Designing a nanobody against a PilZ domain-containing protein

The target, a PilZ domain-containing protein from Uliginosibacterium: MLDASDKEPDCSMLTQRERERRAALRRRIDWPLLVTRTTGELLACHAVDVSEEGLRLRSAHAFAPGSLLRLRLQIPGQGECILRSRVCYQVLESDSILTGVRFEQVPPQWGDWLRMAQRC

The starting nanobody: DVQLVESGGGLVQPGGSLRLSCAASGRGFRLLTMGWFRQAPGKEREFVVAIYRGGTTDDAVSLEGRFTISRDNAKNTVYLQINSLRPEDTAVYYCASSRFWGLEPLRYPEDYDYWGQGTLVTVSS

A model of the two together, with the target as the first chain:
């Protein structure tokens, strides 16, 4: 008996190796992104990969695991999308911080917009 | 490009206490997850305890709370307090760090990016 949902979105249950393996299933991008913290502060950064279930963003700022973020993502050719997301992890890089998030709420058109943008 | 140097190991009697230190050099110490592992002779490296950037800690249940990690970001130093020492605690203790910080615990050696050389703790009567 195996759970057929190997794509389960709960990032909190994954080892670092499993997260790296799953990252290979994401499309690399460089899309502008605004993040709203619970304090109301707006932070400009970039989404660097995306899937149906989440994205990774790169910024100079830390976002604590478990935090809820409101993302305003610019999708080339499609416009702006609002995504409610939860921080799963951060990885310190040389000049920046890579933050992985899982979506909790997406617009009804999200799948279609993602597929259309990825055709390019 | 992070260097870790442990100190504070030595010979102690059963029931005693010992405090190990791990000095870190390099950039970004305050952003790193820090952990302690140990390796008894002839055995695999085993997880002891970790402290994440947010201050949350995770310790091996089998060690019954005798091992406490803390960090001092101003001094780029991590500490391991070992209480109620037993002969089976005899091991080389390693400080390790990871660039990763998430909701999932980091309890395996492959989760860690940088390692110290180790410090020996010997517990004997």
């Amino acid at each position: 008996m195996l759970d057929a949902s190997d794509k389960e979105p709960d990032c909190s249950m994954l080892t670092q190796r499993e997260r790296e393996r799953r990252a290979a299933l994401r499309r690399r991008i460089d899309w502008p992104l605004l993040v709203t913290r619970t304090t109301g502060e707006l932070l400009a950064c970039h989404a660097v990969d995306v899937s149906e279930e989440g994205l990774r963003l790169r910024s100079a700022h830390a976002f604590a695991p478990g935090s809820l973020l409101r993302l305003r993502l610019q999708i080339p050719g499609q416009g702006e999308c609002i995504l409610r997301s939860r921080v799963c992890y951060q990885v310190l890089e040389s000049d920046s911080i890579l933050t992985g998030v899982r979506f909790e709420q997406v617009p009804p058109q999200w799948g279609d917009w993602l597929r259309m943008a990825q055709r390019c | 490009d992070v260097q870790l140097v442990e100190s504070g190991g030595g010979l102690v009697q059963p029931g005693g206490s010992l405090r190990l230190s791990c000095a870190a050099s390099g950039r970004g110490f305050r952003l790193l997850t820090m952990g302690w592992f140990r390796q008894a002779p002839g055995k695999e490296r085993e997880f002891v305890v970790a402290i994440y950037r947010g201050g949350t800690t995770d310790d091996a249940v089998s060690l019954e709370g005798r091992f406490t990690i803390s960090r001092d970001n101003a001094k780029n130093t991590v500490y391991l307090q070992i209480n109620s020492l037993r002969p089976e605690d005899t091991a080389v203790y390693y400080c390790a760090s990871s660039r990763f910080w998430g909701l999932e615990p980091l309890r395996y050696p492959e989760d860690y990016d940088y390692w110290g050389q180790g410090t020996l703790v010997t517990v004997s009567s």

The site centers on a target strand running from Val87 to Leu92, with Gly66 and Ile97 also in strands. Loops supply Cys11, Ala62, Ala64, Pro65 and Glu93 through Ser96. Numbering is sequential along each chain, with no antibody scheme applied.

All structures and binding effects here are predicted by computer, not measured at the bench. Each step makes substitutions in the nanobody and is compared with the baseline, the best design so far.

1. Q: In the binder's CDR3, Leu103 rests on target Pro65 and bonds backbone to backbone with Cys88, while Glu104 lies against target Ser12, Met13 and Leu14. What does Leu103→Trp + Glu104→His do? A: The pair is predicted to be harmful, and the starting design remains the baseline. No reliable binding arrangement emerges. The rings may be hard to accommodate, but neither substitution can be singled out here.

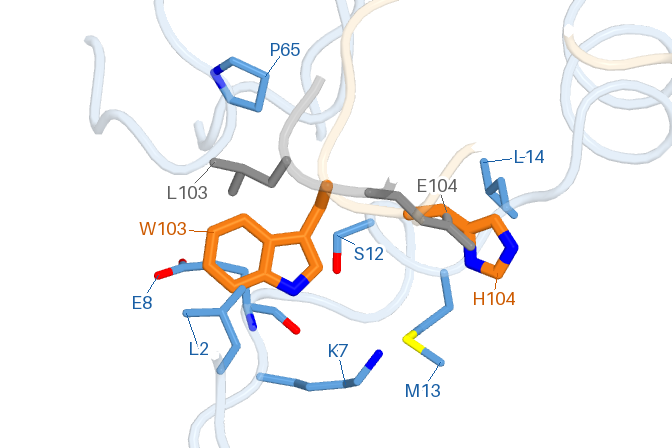
Leu103→Trp + Glu104→His near target Ser12, Met13, Leu14 and Pro65, with old side chains gray, new ones orange and target residues blue. These views use one predicted model apiece and draw its polar contacts as dashes; the text goes by what most predictions agree on, which may be fewer bonds.

2. Q: Phe100, also in CDR3, sits against target Tyr89 and Val91. How does Phe100→Ile + Leu103→Asp fare? A: It is predicted to be very harmful, and the nanobody cannot be placed with confidence. Losing an aromatic ring and putting a charge beside nonpolar target Pro65 could each contribute.

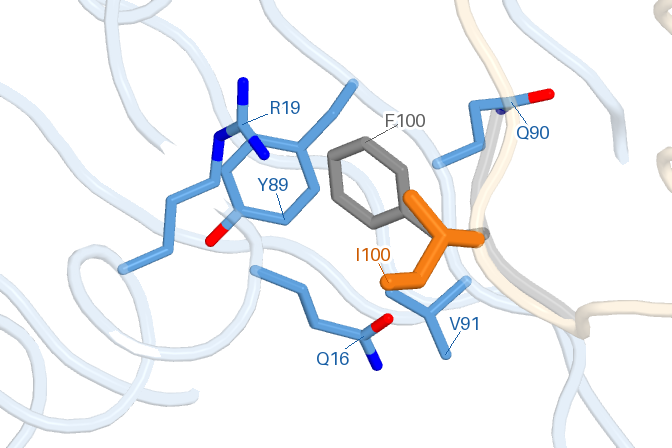
Phe100→Ile, overlaid on the baseline pose, near target Tyr89, Gln90 and Val91.

3. Q: With the same contacts to target Tyr89, Val91, Pro65 and Cys88 at stake, what about Phe100→Ile + Leu103→Arg? A: This is predicted to be harmful, though less so than the aspartate version. The pose is again uncertain. Arginine's longer hydrocarbon stem may be a less poor stand-in for leucine.

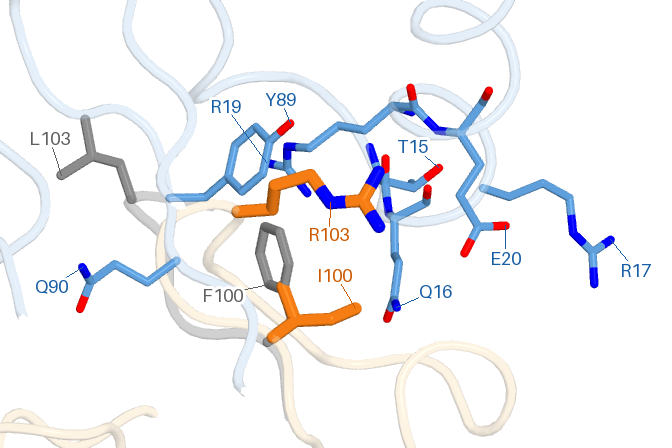
Phe100→Ile + Leu103→Arg, overlaid on the baseline pose, near target Gln16, Arg19, Tyr89 and Gln90.

4. Q: Arg53 in CDR2 only grazes target Ala62 and Gln90. What follows from Arg53→Gln? A: The substitution is predicted to be helpful and enters the baseline. Glutamine brushes the same residues, while binder Leu103 now also nestles against target Cys88. A shorter, neutral side chain may let the loops settle better, though the local contacts do not explain the gain.

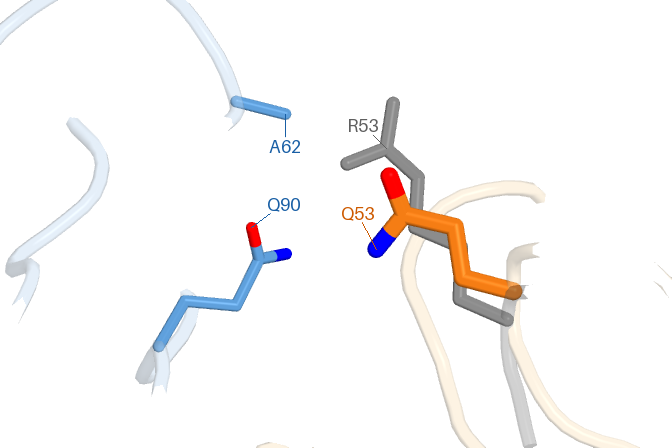
Arg53→Gln beside target Ala62 and Gln90.

5. Q: Binder Leu103 now lies against both Pro65 and Cys88 of the target. What does Leu103→Trp do by itself? A: It is predicted to be very harmful, leaving no dependable pose. Tryptophan is hydrophobic too, so size or shape is the likely problem.

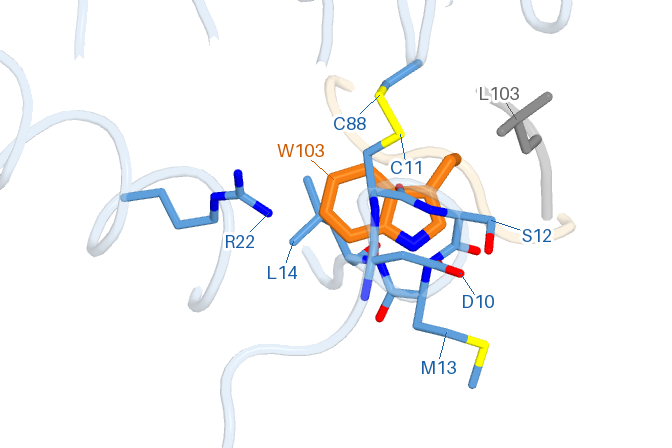
Leu103→Trp, overlaid on the baseline pose, near target Cys11, Leu14 and Cys88.

6. Q: In CDR1, Leu31 contacts target Leu92 and Ile97, and Leu32 also meets target Leu92. What comes of Leu31→Ile + Leu32→Trp? A: The prediction is that this is very harmful, and the complex has no clear geometry. Earlier branching at 31 or extra bulk at 32 may spoil a close hydrophobic fit.

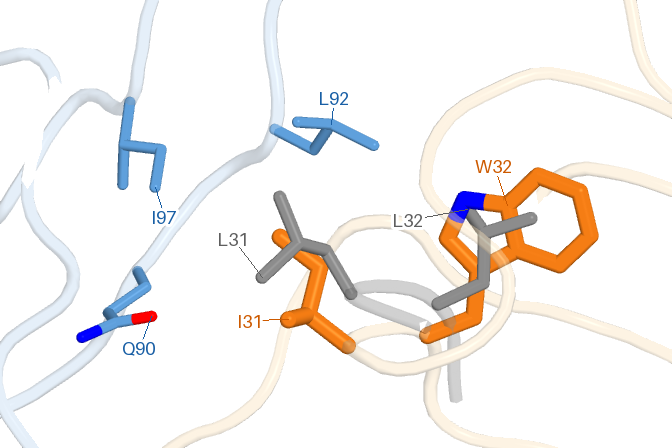
Leu31→Ile + Leu32→Trp near target Gln90, Leu92 and Ile97.

7. Q: Binder Phe100 covers target Tyr89 and Val91. What happens with Phe100→Tyr, which adds a hydroxyl? A: It is predicted to be harmless but no improvement, so the baseline keeps phenylalanine. Tyrosine stays against target Tyr89 and loses Val91. The retained aromatic ring probably does most of the same work.

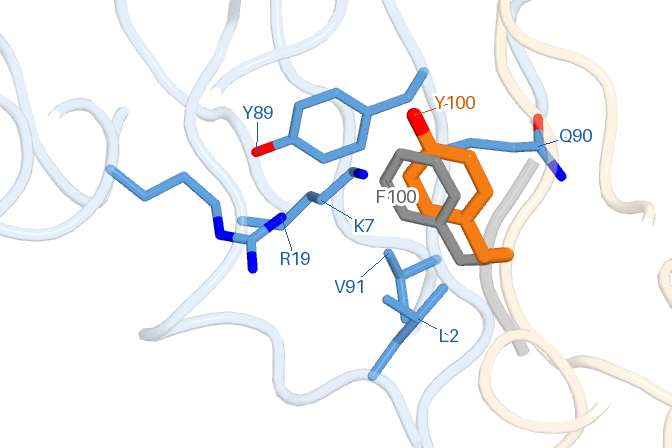
Phe100→Tyr near target Tyr89, Gln90 and Val91.

8. Q: Gly102 in CDR3 makes only glancing contact with target Pro65, Cys88 and Tyr89. What is the effect of Gly102→Gln? A: This is predicted to be very harmful, with no convincing placement on the target. Glycine needs little room and allows backbone angles that strain other residues, and the loop may rely on either property.

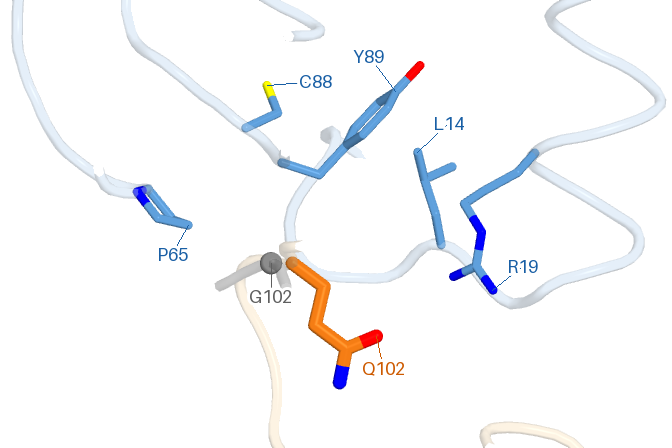
Gly102→Gln, overlaid on the baseline pose, near target Pro65, Cys88 and Tyr89.

9. Q: How does Leu103→Gly fare, removing the side chain that lies on target Pro65 and Cys88? A: It is predicted to be very harmful, and the pose becomes unreliable. Glycine could still form the backbone hydrogen bond, but fills no space and loosens the loop. Taken with the tryptophan, aspartate and arginine variants, this suggests a need for a medium-sized nonpolar side chain.

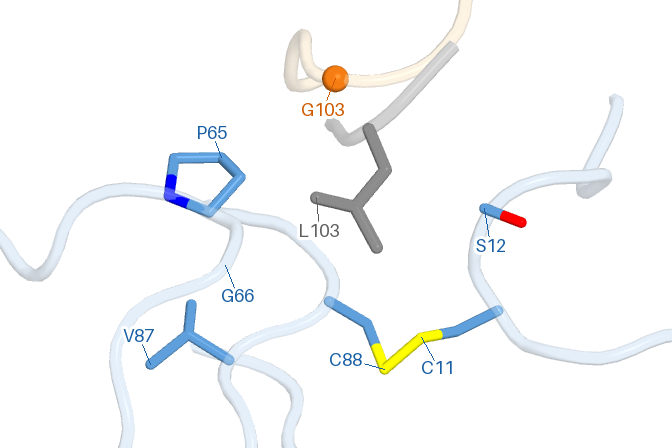
Leu103→Gly, overlaid on the baseline pose, near target Pro65, Val87 and Cys88.

10. Q: Arg99 in CDR3 leans on target Val91 and hydrogen-bonds to the backbone of target Leu92 through both main chain and side chain. What does Arg99→Ile do? A: The change is predicted to be very harmful, and no trustworthy pose remains. Isoleucine has no side-chain hydrogen-bond donor, which may be what the target backbone needs here.

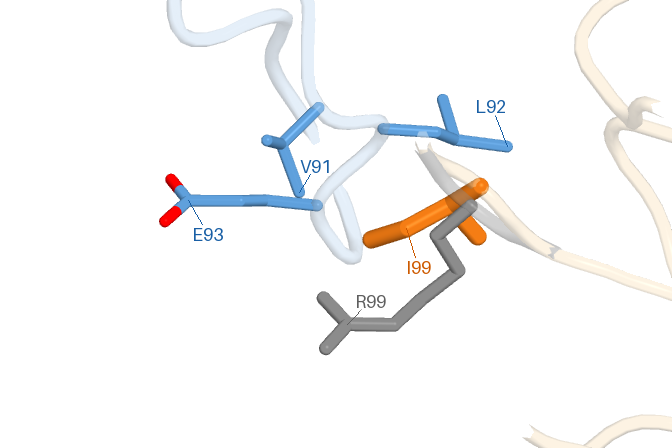
Arg99→Ile, overlaid on the baseline pose, near target Val91, Leu92 and Glu93.

11. Q: Binder Glu104 rests against target Ser12 and Met13. What results from Glu104→Gln, which keeps the shape and removes the charge? A: It is predicted to be harmless, with no gain, and is not carried forward. Glutamine keeps only the Met13 contact. Binder Asp113 gains a hydrogen bond to target Gln16, while binder Leu103 loses its packing on Cys88. The charge at 104 seems dispensable.

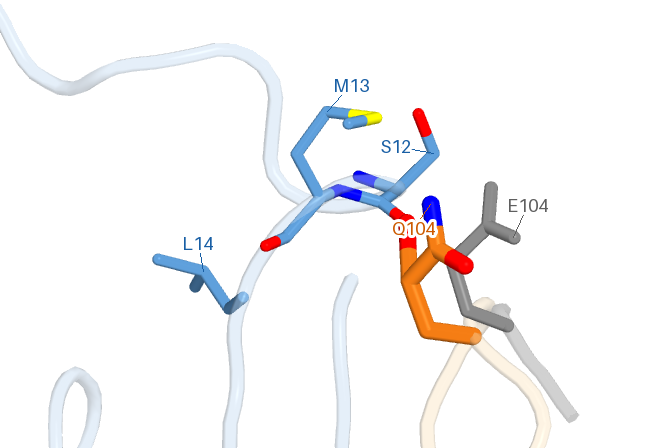
Glu104→Gln beside target Ser12, Met13 and Leu14.

12. Q: Back at binder Arg99, against target Val91 and Leu92, how does Arg99→Tyr fare? A: It is predicted to be very harmful, with the binding mode unresolved. Tyrosine can donate a hydrogen bond, but from a rigid ring. With isoleucine also disfavored, arginine's flexible reach and charged tip probably matter together.

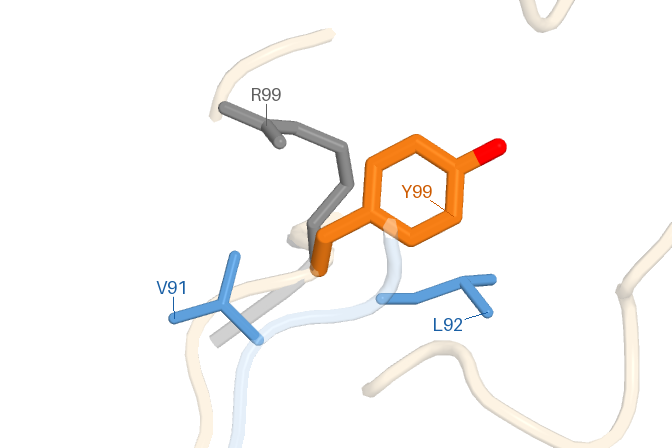
Arg99→Tyr, overlaid on the baseline pose, near target Val91 and Leu92.

13. Q: Next to binder Phe100, on target Tyr89 and Val91, Trp101 spreads over target Ala64, Pro65 and Gln90 and pairs with the Gln90 backbone. What about Phe100→Glu + Trp101→Gln? A: The pair is predicted to be very harmful, yielding no credible pose. Swapping both rings for polar groups probably gives up much of the buried surface, though each one's share is unknown.

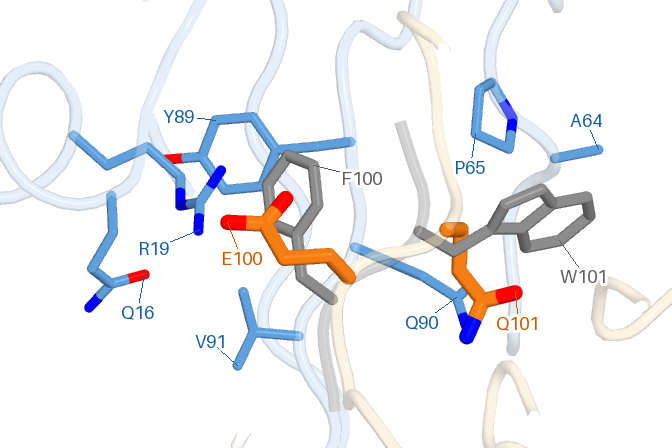
Phe100→Glu + Trp101→Gln, overlaid on the baseline pose, near target Ala64, Pro65, Tyr89, Gln90 and Val91.

14. Q: What does Phe100→Ala do alone, leaving a methyl group where the ring meets target Tyr89 and Val91? A: This is predicted to be very harmful, and the nanobody finds no well-defined position. Tyrosine is tolerated while alanine is not, which points to a need for a broad ring. The isoleucine and glutamate results agree, although they involve other substitutions too.

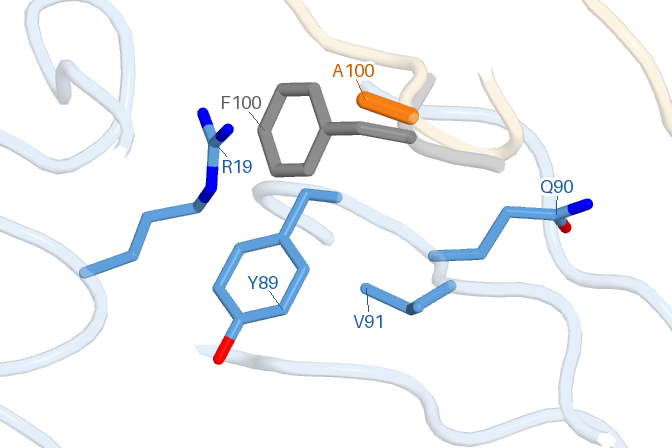
Phe100→Ala, overlaid on the baseline pose, near target Tyr89, Gln90 and Val91.

15. Q: Binder Gly102 just skims target Pro65, Cys88 and Tyr89. What happens with Gly102→Asn? A: Asparagine is predicted to be very harmful, and the pose is in doubt. It is shorter than glutamine and often adopts glycine-like backbone angles, so lack of room is a plausible explanation for both results.

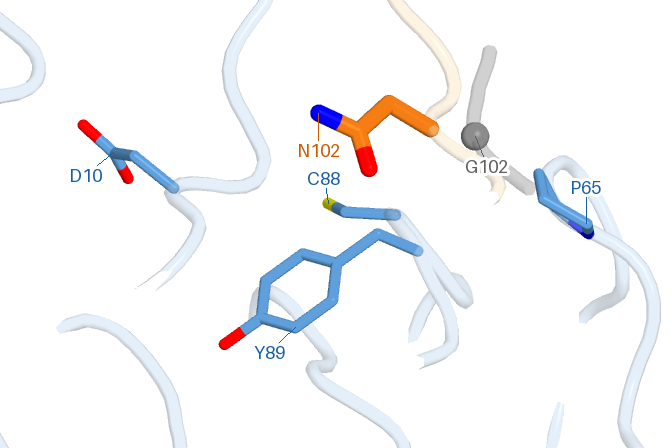
Gly102→Asn near target Pro65, Cys88 and Tyr89.

16. Q: Further along CDR3, neither Tyr108 nor Asp111 keeps a consistent contact with the target. What does Tyr108→Arg + Asp111→Glu bring? A: The pair is predicted to be helpful, and both join the baseline. Glu111 reaches target Met13, while Arg108 still has no lasting contact. Glutamate's extra length may help, or the loop's shape may shift, but neither substitution can take the credit alone.

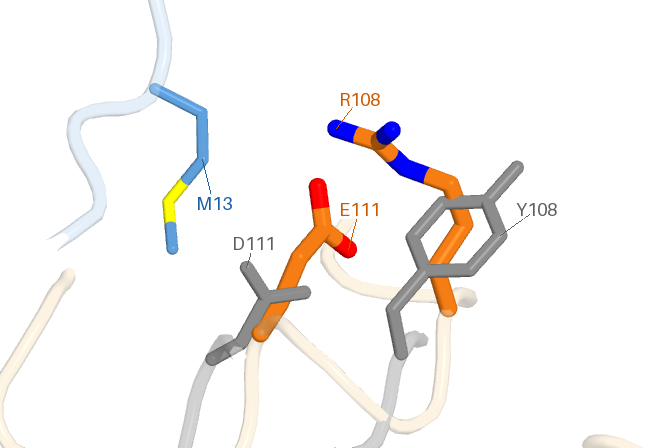
Tyr108→Arg + Asp111→Glu with target Met13.

17. Q: Gly28 in CDR1 lies at the fringe of target Leu92. How does Gly28→Arg fare? A: It is predicted to be helpful and becomes part of the baseline. Arginine lies along target Leu92 and hydrogen-bonds to the backbone of Glu93 and Ser94, while binder Leu31 loses touch with target Ile97. The likely benefit is a long stem that covers the leucine and delivers donors to the loop beyond.

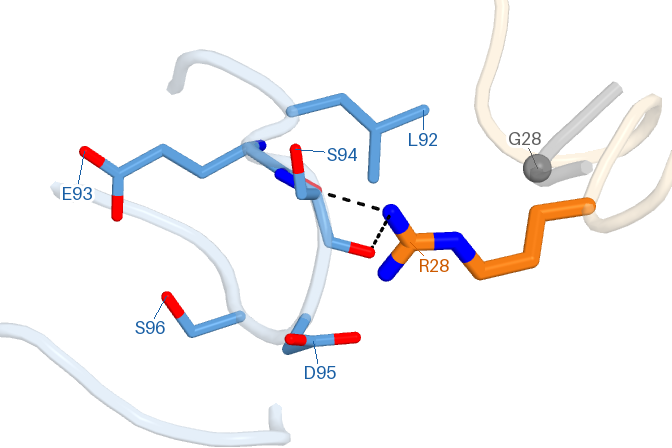
Gly28→Arg beside target Leu92, Glu93 and Ser94.

18. Q: In this baseline, CDR3 residues Glu104 and Asp113 have no persistent target contacts. What comes of Glu104→Phe + Asp113→Met? A: The pair is predicted to be harmful and is dropped. Phe104 meets target Cys11 and Ser12, Met113 finds no steady partner, and binder Arg99 regains contact with target Val91. These added contacts do not explain the loss; removing the acidic groups might disturb the loop itself.

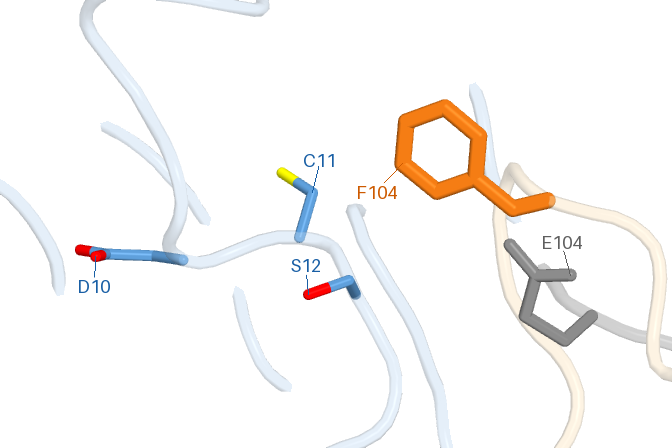
Glu104→Phe near target Asp10, Cys11 and Ser12.

The best design overall comes from step 17 and carries Gly28→Arg + Arg53→Gln + Tyr108→Arg + Asp111→Glu. It is predicted to bind far better than the starting nanobody, with moderate confidence in the modelled interface.

Its sequence: DVQLVESGGGLVQPGGSLRLSCAASGRRFRLLTMGWFRQAPGKEREFVVAIYQGGTTDDAVSLEGRFTISRDNAKNTVYLQINSLRPEDTAVYYCASSRFWGLEPLRRPEEYDYWGQGTLVTVSS

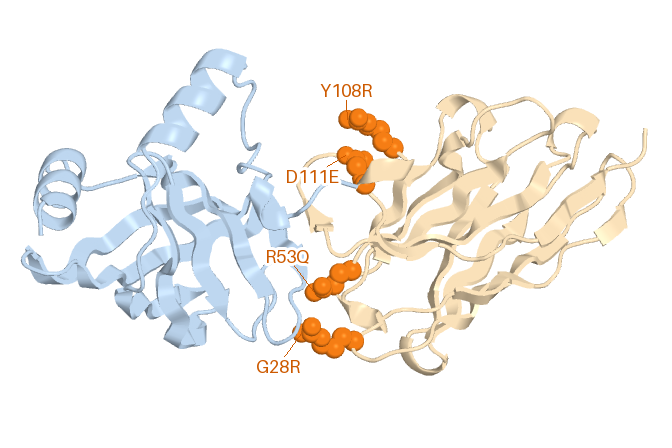
The final complex, with the target pale blue, the binder pale orange and side chains that differ from the start as orange spheres.

For this target, the predictions favor a CDR3 that follows the exposed strand, with binder residues 99, 101 and 103 pairing with the backbone of target Leu92, Gln90 and Cys88. They favor arginine at 99, an aromatic ring at 100, glycine at 102 and leucine at 103, which in the final model meets target Cys11, Pro65 and Cys88. Trp101 covers target Ala64, Pro65 and Gln90, though it is never changed alone.

Around that core, they favor binder Leu31, Leu32 and Arg28 gathered on target Leu92, with the arginine bonding to the next loop's backbone. Glutamine is preferred to arginine at 53, where it finally hydrogen-bonds to target Gln90. Arg108 and Glu111 are supported only as a pair, and neither is among the final model's main contacts.

The predictions argue against a side chain at 102, a much larger or smaller one at 103, losing the ring at 100, replacing Arg99 with isoleucine or tyrosine, and making 104 and 113 hydrophobic together. The modelled gains come from keeping the CDR3 core intact and changing positions that start with little or no contact.